# Designing a minibinder for a haloacid dehalogenase-like hydrolase

The target is a haloacid dehalogenase-like hydrolase from Chloroflexota.

Target sequence: MSLLLFDVDSTLVNSRGAGRLALARALQAAYGMSGEIEVIPLAGSTDWRAVREALTPAGLSEADIMAGWPEFCRLAPIYLQQTIVERGLDPCPGALELLAALQPAVARNQALLGLVTGNLETTAPVKLRGAGINPAQFRLGGYGSDSGDRNVLPRLAVERAAALTGQSFTGKAVVVIGDTPADIACGQAIGAATVAVATGPYPMDALAAAGADWVFEDLRDTEALLSVLLHDGQKPNGSPCR

Starting binder sequence: SLPDELRQAGENMVYLAPYITKEDFINLFGSTLEILVKKAREEGYSEEEIEKFKEAAPEIFKEKLAEFLEEKEKAAQ

Structure prediction before any mutation:
């Protein structure tokens, strides 16, 4: 059985700035300021890291940030629901088709779907539902609420998958699908297969240079993606970077 | 339609039942209605269309609040 770990932003959903705006509003409400949130990079980060990077330049200590973090986490999904209504949110090209095409493999225990995302455990499902993606199909995840270190998240997801199924998932039986060098790096940290999509800020050449096992323009090539994702721990003999 | 958009947004609010309070739900529903009315005016909906939407909102609210409370009760078990 393959464990498929999807990123959310710029892999499954395009938030159209709704995510950053929600963070800004949650920061303003929880800390009295939004800090540097409008200028820091969010791609490949986690919400905890983004909050630290937004607030530290304003003079808040880590202790100050930790004190407001529970309220920030409570407010973030509330504001995200508002900003999705304001801005809209779309599935990434091919995401709905690929997830639908994966369901037969899921039904026969050939694949298990999960998330690896910098989002909080509470905000990832809000984004997915906003894009018309049923979050219940993702049976486990590693979330930004678990750790500020993105490299920790795939290991947590693997542990949760093992707890759920009673099976171990190692090496290339785990596939990380994402749009950033950080997604590739976090998959490599556990020896997982890495599938990159050029639907975020990084072009295909940069994702290939980061060492992705496969690179796609987007998720629209359903047949090619199914072939790569459902390889039963074997790496296909083909061109890994497209 | 505006009522369908409010109903869809309400589904996401029901999903949040384990994580937010009833008061949070009430406030979020109210703010969502205000956002949709503002967007409808910007998109050129007539005041008659907007009033008809506002007249439908209380039934949608009751429907989604009932679903929210049911999900909140399940999460407490």
């Amino acid at each position: 059985m393959s464990l498929l770990l999807f990123d959310v932003d710029s892999t499954l959903v395009n938030s159209r700035g709704a995510g950053r705006l929600a963070l800004a509003r949650a920061l303003q409400a929880a800390y009295g300021m939004s800090g540097e949130i409008e200028v820091i990079p969010l791609a490949g980060s986690t919400d905890w890291r983004a909050v630290r990077e937004a607030l530290t330049p304003a003079g808040l200590s880590e202790a100050d940030i930790m004190a407001g973090w529970p309220e920030f986490c409570r407010l973030a999904p509330i504001y995200l629901q508002q900003t999705i209504v304001e801005r809209g949110l779309d599935p990434c090209p091919g995401a709905l088709e690929l997830l639908a095409a994966l369901q037969p493999a899921v039904a026969r225990n050939q694949a298990l779907l999960g998330l690896v995302t910098g989002n909080l455990e509470t905000t990832a499902p809000v984004k997915l539902r906003g894009a018309g993606i049923n979050p219940a199909q993702f049976r486990l995840g590693g979330y930004g609420s678990d750790s500020g270190d993105r490299n920790v998240l795939p290991r947590l997801a693997v542990e949760r998958a093992a707890a759920l199924t009673g099976q171990s998932f190692t090496g290339k039986a785990v596939v990380v699908i994402g749009d950033t060098p950080a997604d590739i790096a976090c998959g490599q940290a556990i020896g997982a297969a890495t599938v990159a999509v050029a639907t975020g800020p990084y072009p295909m050449d940069a994702l290939a240079a980061a060492g992705a096992d496969w690179v796609f323009e987007d998720l629209r090539d359903t047949e090619a993606l199914l072939s790569v994702l459902l390889h039963d721990g074997q790496k296909p003999n083909g061109s890994p970077c497209r | 339609s505006l009522p369908d958009e409010l109903r869809q947004a309400g589904e996401n609010m029901v999903y949040l039942a384990p994580y937010i309070t009833k008061e949070d739900f009430i406030n979020l529903f109210g703010s969502t209605l205000e956002i949709l009315v503002k967007k409808a005016r910007e998109e050129g909906y007539s005041e008659e269309e907007i009033e008809k939407f506002k007249e439908a909102a209380p039934e949608i609210f009751k429907e989604k609040l009932a679903e929210f409370l049911e999900e909140k009760e399940k999460a407490a078990q």

Every structure and every effect on binding described here is predicted by computation, not measured.

## T32I

Binder T32, in helix 2, rests against target V85. What happens when isoleucine takes its place?

Result: The replacement is predicted to be helpful, and this variant becomes the incumbent. I32 still meets target V85, and a wholly nonpolar side chain probably suits that valine better than one bearing a hydroxyl. Binder N12 and L16 gain contact with target Q81 and binder I35 reaches target Q82, while binder S31 loses its hydrogen bond to that glutamine.

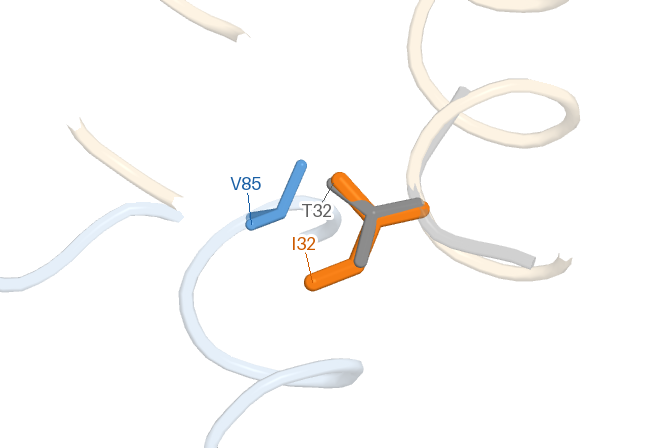
T32I beside target V85, with the old side chain gray, the new one orange and the target residue blue. Here and below, any dashes link polar atoms that lie close in one sampled model; a bond that most other predictions lack is treated as absent in the text.

## D24P

Binder D24, in helix 2, forms a salt bridge with target R74 and touches target I78. How does proline fare here?

Result: It is predicted to be very harmful, and the incumbent stays. The binder can no longer be placed reliably on the target. Proline removes both the negative charge and a backbone hydrogen-bond donor, so it may cost the salt bridge and disturb the helix.

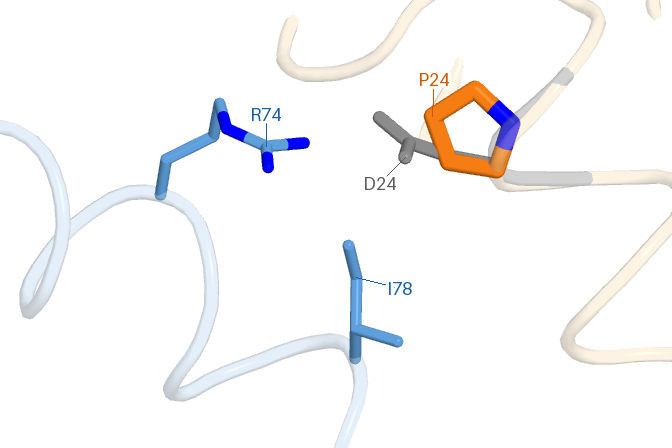
D24P overlaid on the earlier design's pose, with target R74 and I78.

## L16V

Binder L16 sits in a loop, against target P77 and Q81. What does the smaller valine do?

Result: The variant is predicted to be harmful and is set aside. V16 only grazes target Q81, T122 and V126, although the backbone of binder M13 gains a hydrogen bond to target Q81 and binder Y15 reaches target P135. Valine is probably too short to fill leucine's place against target P77.

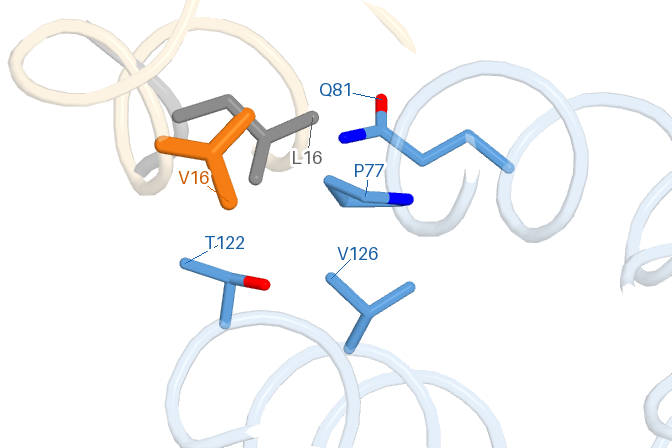
L16V with target P77, Q81, T122 and V126.

## Y19S/I20N

In the binder's loop, Y19 leans on target T122 and I20 on target I78. What follows when both become small polar residues?

Result: The pair is predicted to be very harmful, leaving the incumbent in place. No dependable binding arrangement emerges. The loss of nonpolar surface is a plausible cause, but the effects of the two replacements cannot be separated.

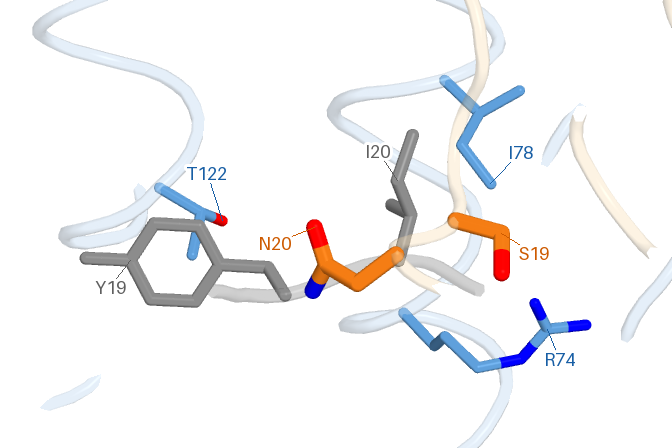
Y19S/I20N overlaid on the earlier design's pose, with target R74, I78 and T122.

## A17P/F61L

Neither binder A17, in the loop, nor binder F61, in helix 3, touches the target consistently. Does replacing them matter?

Result: Together they are predicted to be helpful, and both join T32I in the incumbent. P17 settles against target P77 and T122, while L61 stays out of steady contact. Binder Y19 leaves target T122 and hydrogen-bonds to the backbone of target C73 and R74, and binder D24 loses its contact with target I78. Proline may stiffen the loop in a useful shape, though a contribution from F61L cannot be excluded.

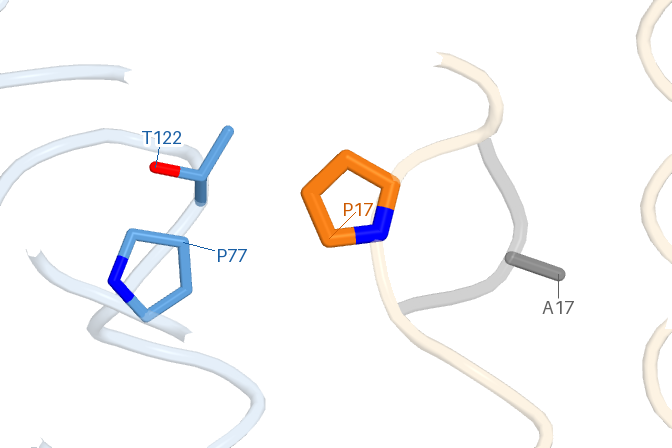
A17P with target P77 and T122, the old binder overlaid on the new pose.

## Y15Q/L16I

Binder Y15, in helix 1, lies against target R129, and binder L16 meets target P77 and Q81. How do glutamine and isoleucine compare?

Result: This combination is predicted to be very harmful and is not kept. Q15 still touches target R129, but I16 retains only target Q81. Binder N12 loses its packing against target R129, binder M13 leaves target Q81, and binder Y19 loses its bond to target C73. Isoleucine branches nearer the backbone than leucine and may fit the loop poorly, though the missing aromatic ring could also matter.

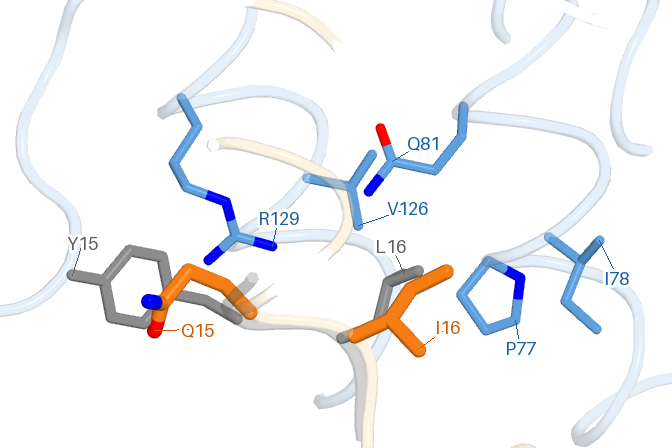
Y15Q/L16I with target P77, I78, Q81, V126 and R129.

## I20M

Binder I20 contacts target I78 from the loop. What is the effect of methionine, also nonpolar but longer and unbranched?

Result: Methionine is predicted to be very harmful, so I20 remains. M20 finds no lasting contact and the binder shifts, parting its L16 from target Q81 and breaking the bond from its Y19 to the backbone of target R74. Nonpolar character alone seems insufficient here, and isoleucine's compact shape probably helps seat the loop.

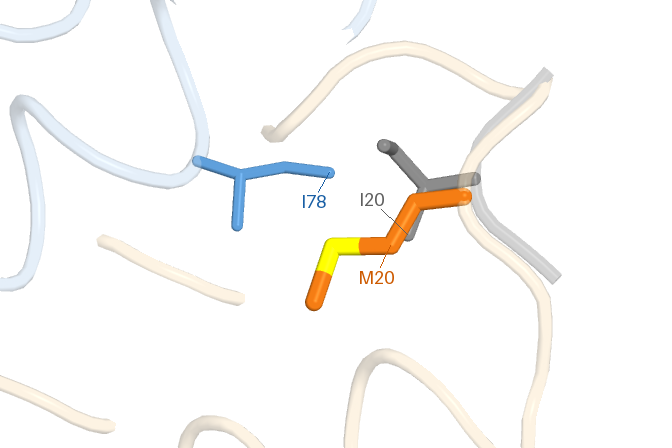
I20M with target I78.

## L16V in the presence of P17 and L61

The incumbent now carries A17P/F61L, and its L16 still touches target P77 and Q81. How does valine fare in this setting?

Result: Here it is predicted to be very harmful, and leucine stays. V16 touches target Q81 but misses target P77, while binder M13 loses target Q81 and binder I35 loses target V85. Both valine and isoleucine have given up target P77, suggesting that leucine's more distant branch supplies the needed reach.

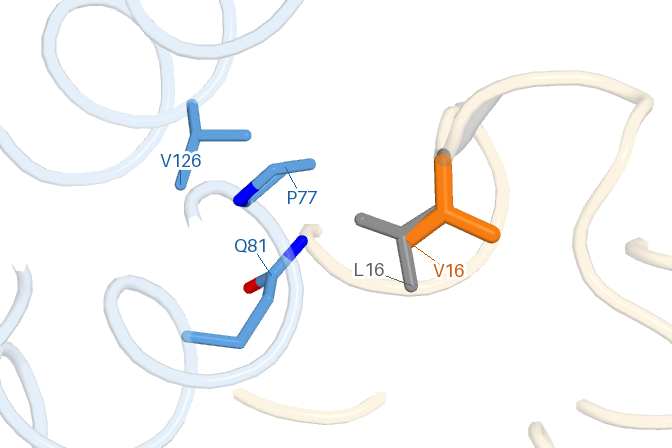
L16V with target P77, Q81 and V126.

## L28N

Binder L28, in helix 2, nestles among target I78, Q81 and Q82. What does asparagine do on this partly polar surface?

Result: The replacement is predicted to be harmful and is dropped. N28 keeps target I78 and hydrogen-bonds to target Q82, but leaves target Q81. Binder Y19, D24 and I32 pick up contacts with target T122, I78 and Q82, respectively, while Y19 loses its bond to target R74. The new hydrogen bond probably does not repay the loss of leucine's broader packing.

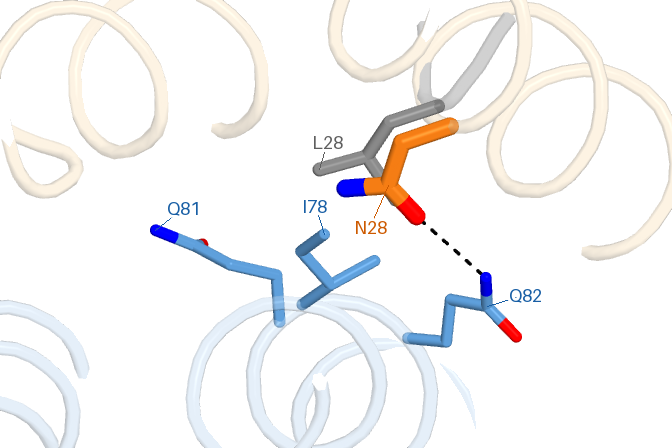
L28N with target I78, Q81 and Q82.

## I32V

Binder I32 presses against target V85. What comes of shortening it by one carbon?

Result: Valine is predicted to be harmful, and the incumbent holds. V32 still meets target V85, but binder N12 and L16 lose the contacts with target Q81 that arrived with T32I. Since valine and threonine are similar in size and each fares worse than isoleucine, bulk probably matters at this position.

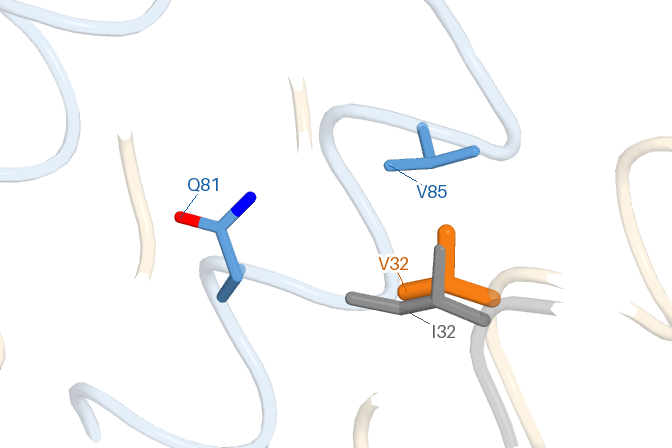
I32V with target Q81 and V85.

## I32V/K39L

Binder I32 touches target V85, and binder K39, further along helix 2, hydrogen-bonds to that valine's backbone. What if they become valine and leucine?

Result: The pair is predicted to be very harmful, and neither replacement is kept. The binder's position on the target becomes uncertain. Because I32V alone costs less, K39L appears to add to the damage in this combination, but there are no trustworthy contacts to show why.

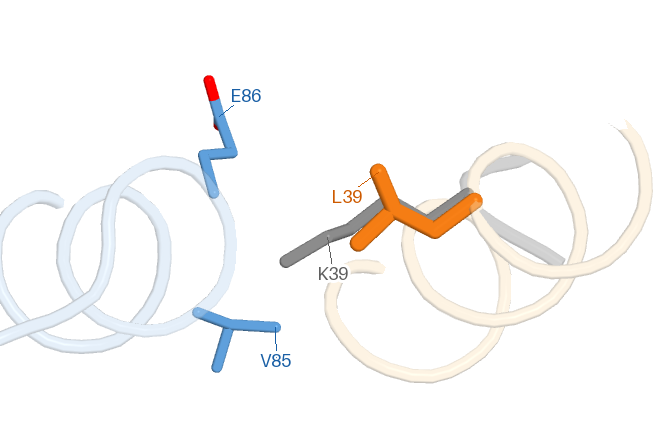
K39L overlaid on the earlier design's pose, with target V85 and E86.

## I35M

Binder I35, in helix 2, spans target Q82, V85 and E86. How does a more flexible methionine perform?

Result: It is predicted to be harmful, so isoleucine is retained. M35 keeps target Q82 and E86 but loses target V85. Binder N12 and L16 lose contacts with target Q81, while binder D24 regains target I78 and binder S31 bonds to target Q82 again. Poorer coverage of the nonpolar target V85 is a likely cost.

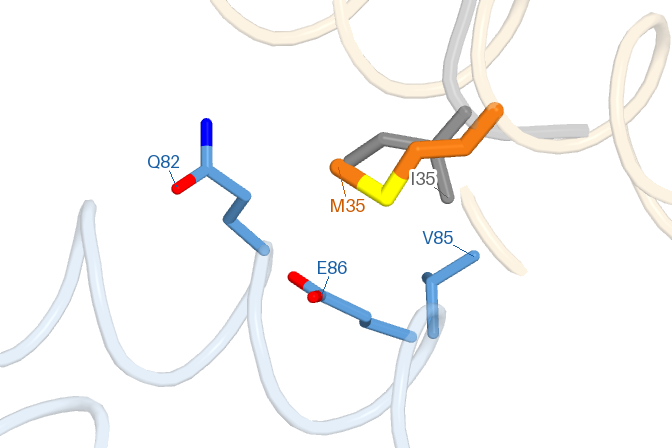
I35M with target Q82, V85 and E86.

## K39D

Binder K39 donates a hydrogen bond to the backbone of target V85. What does reversing its charge do?

Result: The reversal is predicted to be harmless, about level with the incumbent, which stays. D39 makes no persistent target contact. Binder N12 and L16 lose target Q81 and binder I35 loses target Q82, while binder D24 gains target I78 and binder S31 bonds to target Q82. Lysine's hydrogen bond thus seems dispensable, and its loss alone is unlikely to explain I32V/K39L.

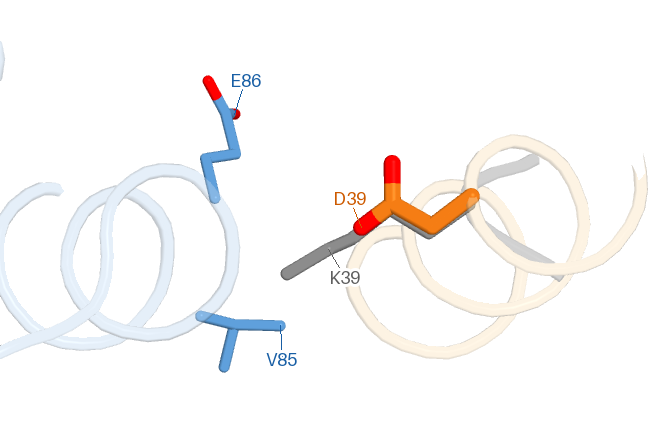
K39D with target V85 and E86.

## D24E/E43K

In the incumbent's helix 2, D24 now only brushes target R74, and E43 has no regular partner on the target. What happens with a longer acid at 24 and a positive charge at 43?

Result: The variant is predicted to be helpful and becomes the incumbent, carrying both replacements forward. E24 forms a salt bridge with target R74, whereas K43 makes no steady contact. Binder S31 bonds to target Q82, and binder N12 and L16 lose contacts with target Q81. Glutamate's extra carbon probably brings the charges together, although E43K is not tested separately and may contribute.

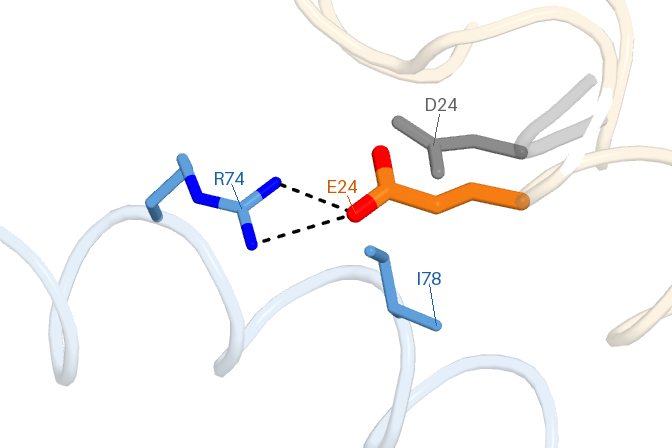
D24E with target R74 and I78.

## Y15M/Y19R

Binder Y15 lies against target R129. Binder Y19 rests on target R74 and hydrogen-bonds to the backbone of target C73 and R74. What follows from replacing both tyrosines?

Result: The exchange is predicted to be harmful, and both tyrosines stay. M15 and R19 still touch target R129 and R74, respectively, but the backbone hydrogen bonds vanish and binder I35 leaves target Q82. Those lost bonds, or repulsion between neighboring arginines, could explain the decline, though Y15M may share the blame.

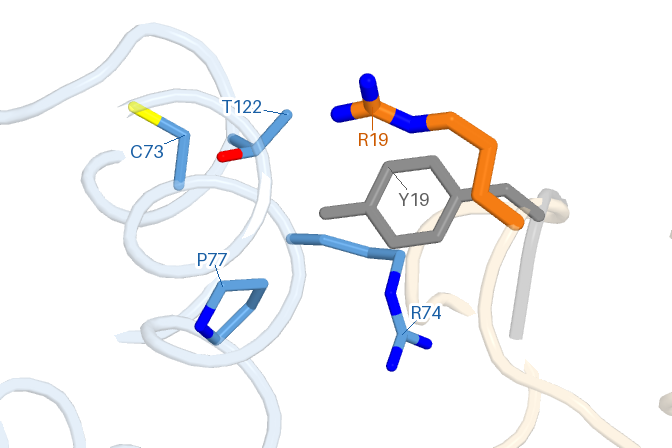
Y19R with target C73, R74, P77 and T122.

## P17S/I35R

Binder P17 sits against target P77 and T122, and binder I35 covers target Q82, V85 and E86. How do serine and arginine fare?

Result: Together they are predicted to be very harmful, and the incumbent is unchanged. The model yields no convincing placement for the binder. Serine may loosen the loop, and arginine may suit target V85 poorly despite the acidic target E86 nearby, but neither effect is isolated.

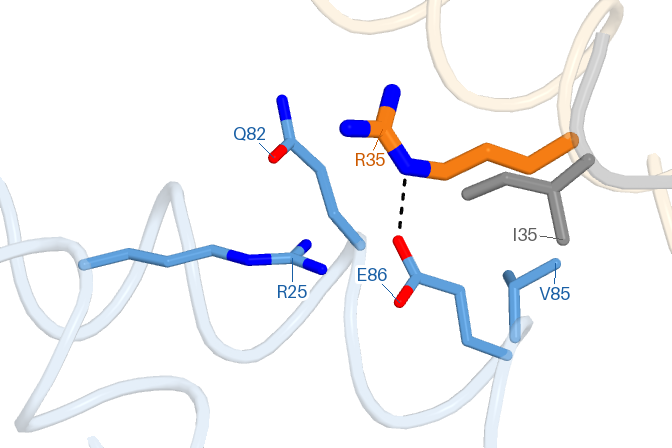
I35R overlaid on the earlier design's pose, with target R25, Q82, V85 and E86.

## A17P/D24E/T32I/E43K/F61L

The best design overall carries these five replacements. It is predicted to be far better than the starting binder, and its interface is modelled with confidence.

Final binder sequence: SLPDELRQAGENMVYLPPYITKEEFINLFGSILEILVKKAREKGYSEEEIEKFKEAAPEILKEKLAEFLEEKEKAAQ

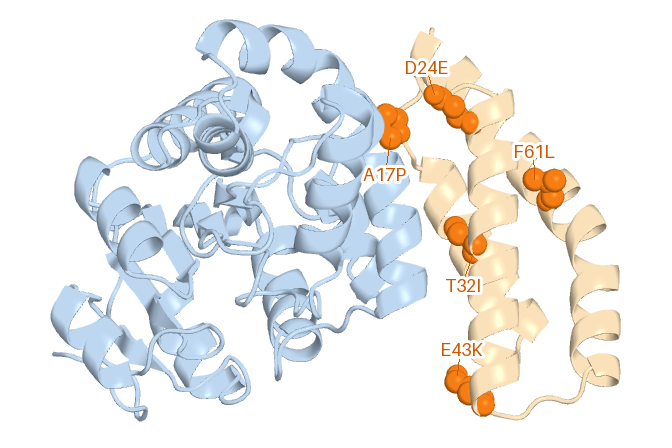
The whole final complex, with the target pale blue, the binder pale orange and the side chains that differ from the start as orange spheres.

## What the predictions favor

The predictions favor closely fitted nonpolar side chains along the target helix bearing P77, I78 and V85. On the binder, that means L16 against target P77, I20 and L28 against target I78, and I32 and I35 against target V85. Binder P17 adds contact with target P77 and T122, though its support comes only from paired replacements.

Around this core, the favored binder has Y19 bonding to the backbone of target C73 and R74, E24 reaching the charge of target R74, and Y15 against target R129. These preferences also rest on paired replacements. Binder position 39 seems less demanding, since it tolerates aspartate.

The predictions argue against proline at binder position 24, asparagine at 28, and small polar residues at 19 and 20 together. They also disfavor seemingly mild swaps, namely valine at binder positions 16 or 32 and methionine at 20 or 35, which suggests that this target needs a matching shape as well as a nonpolar surface.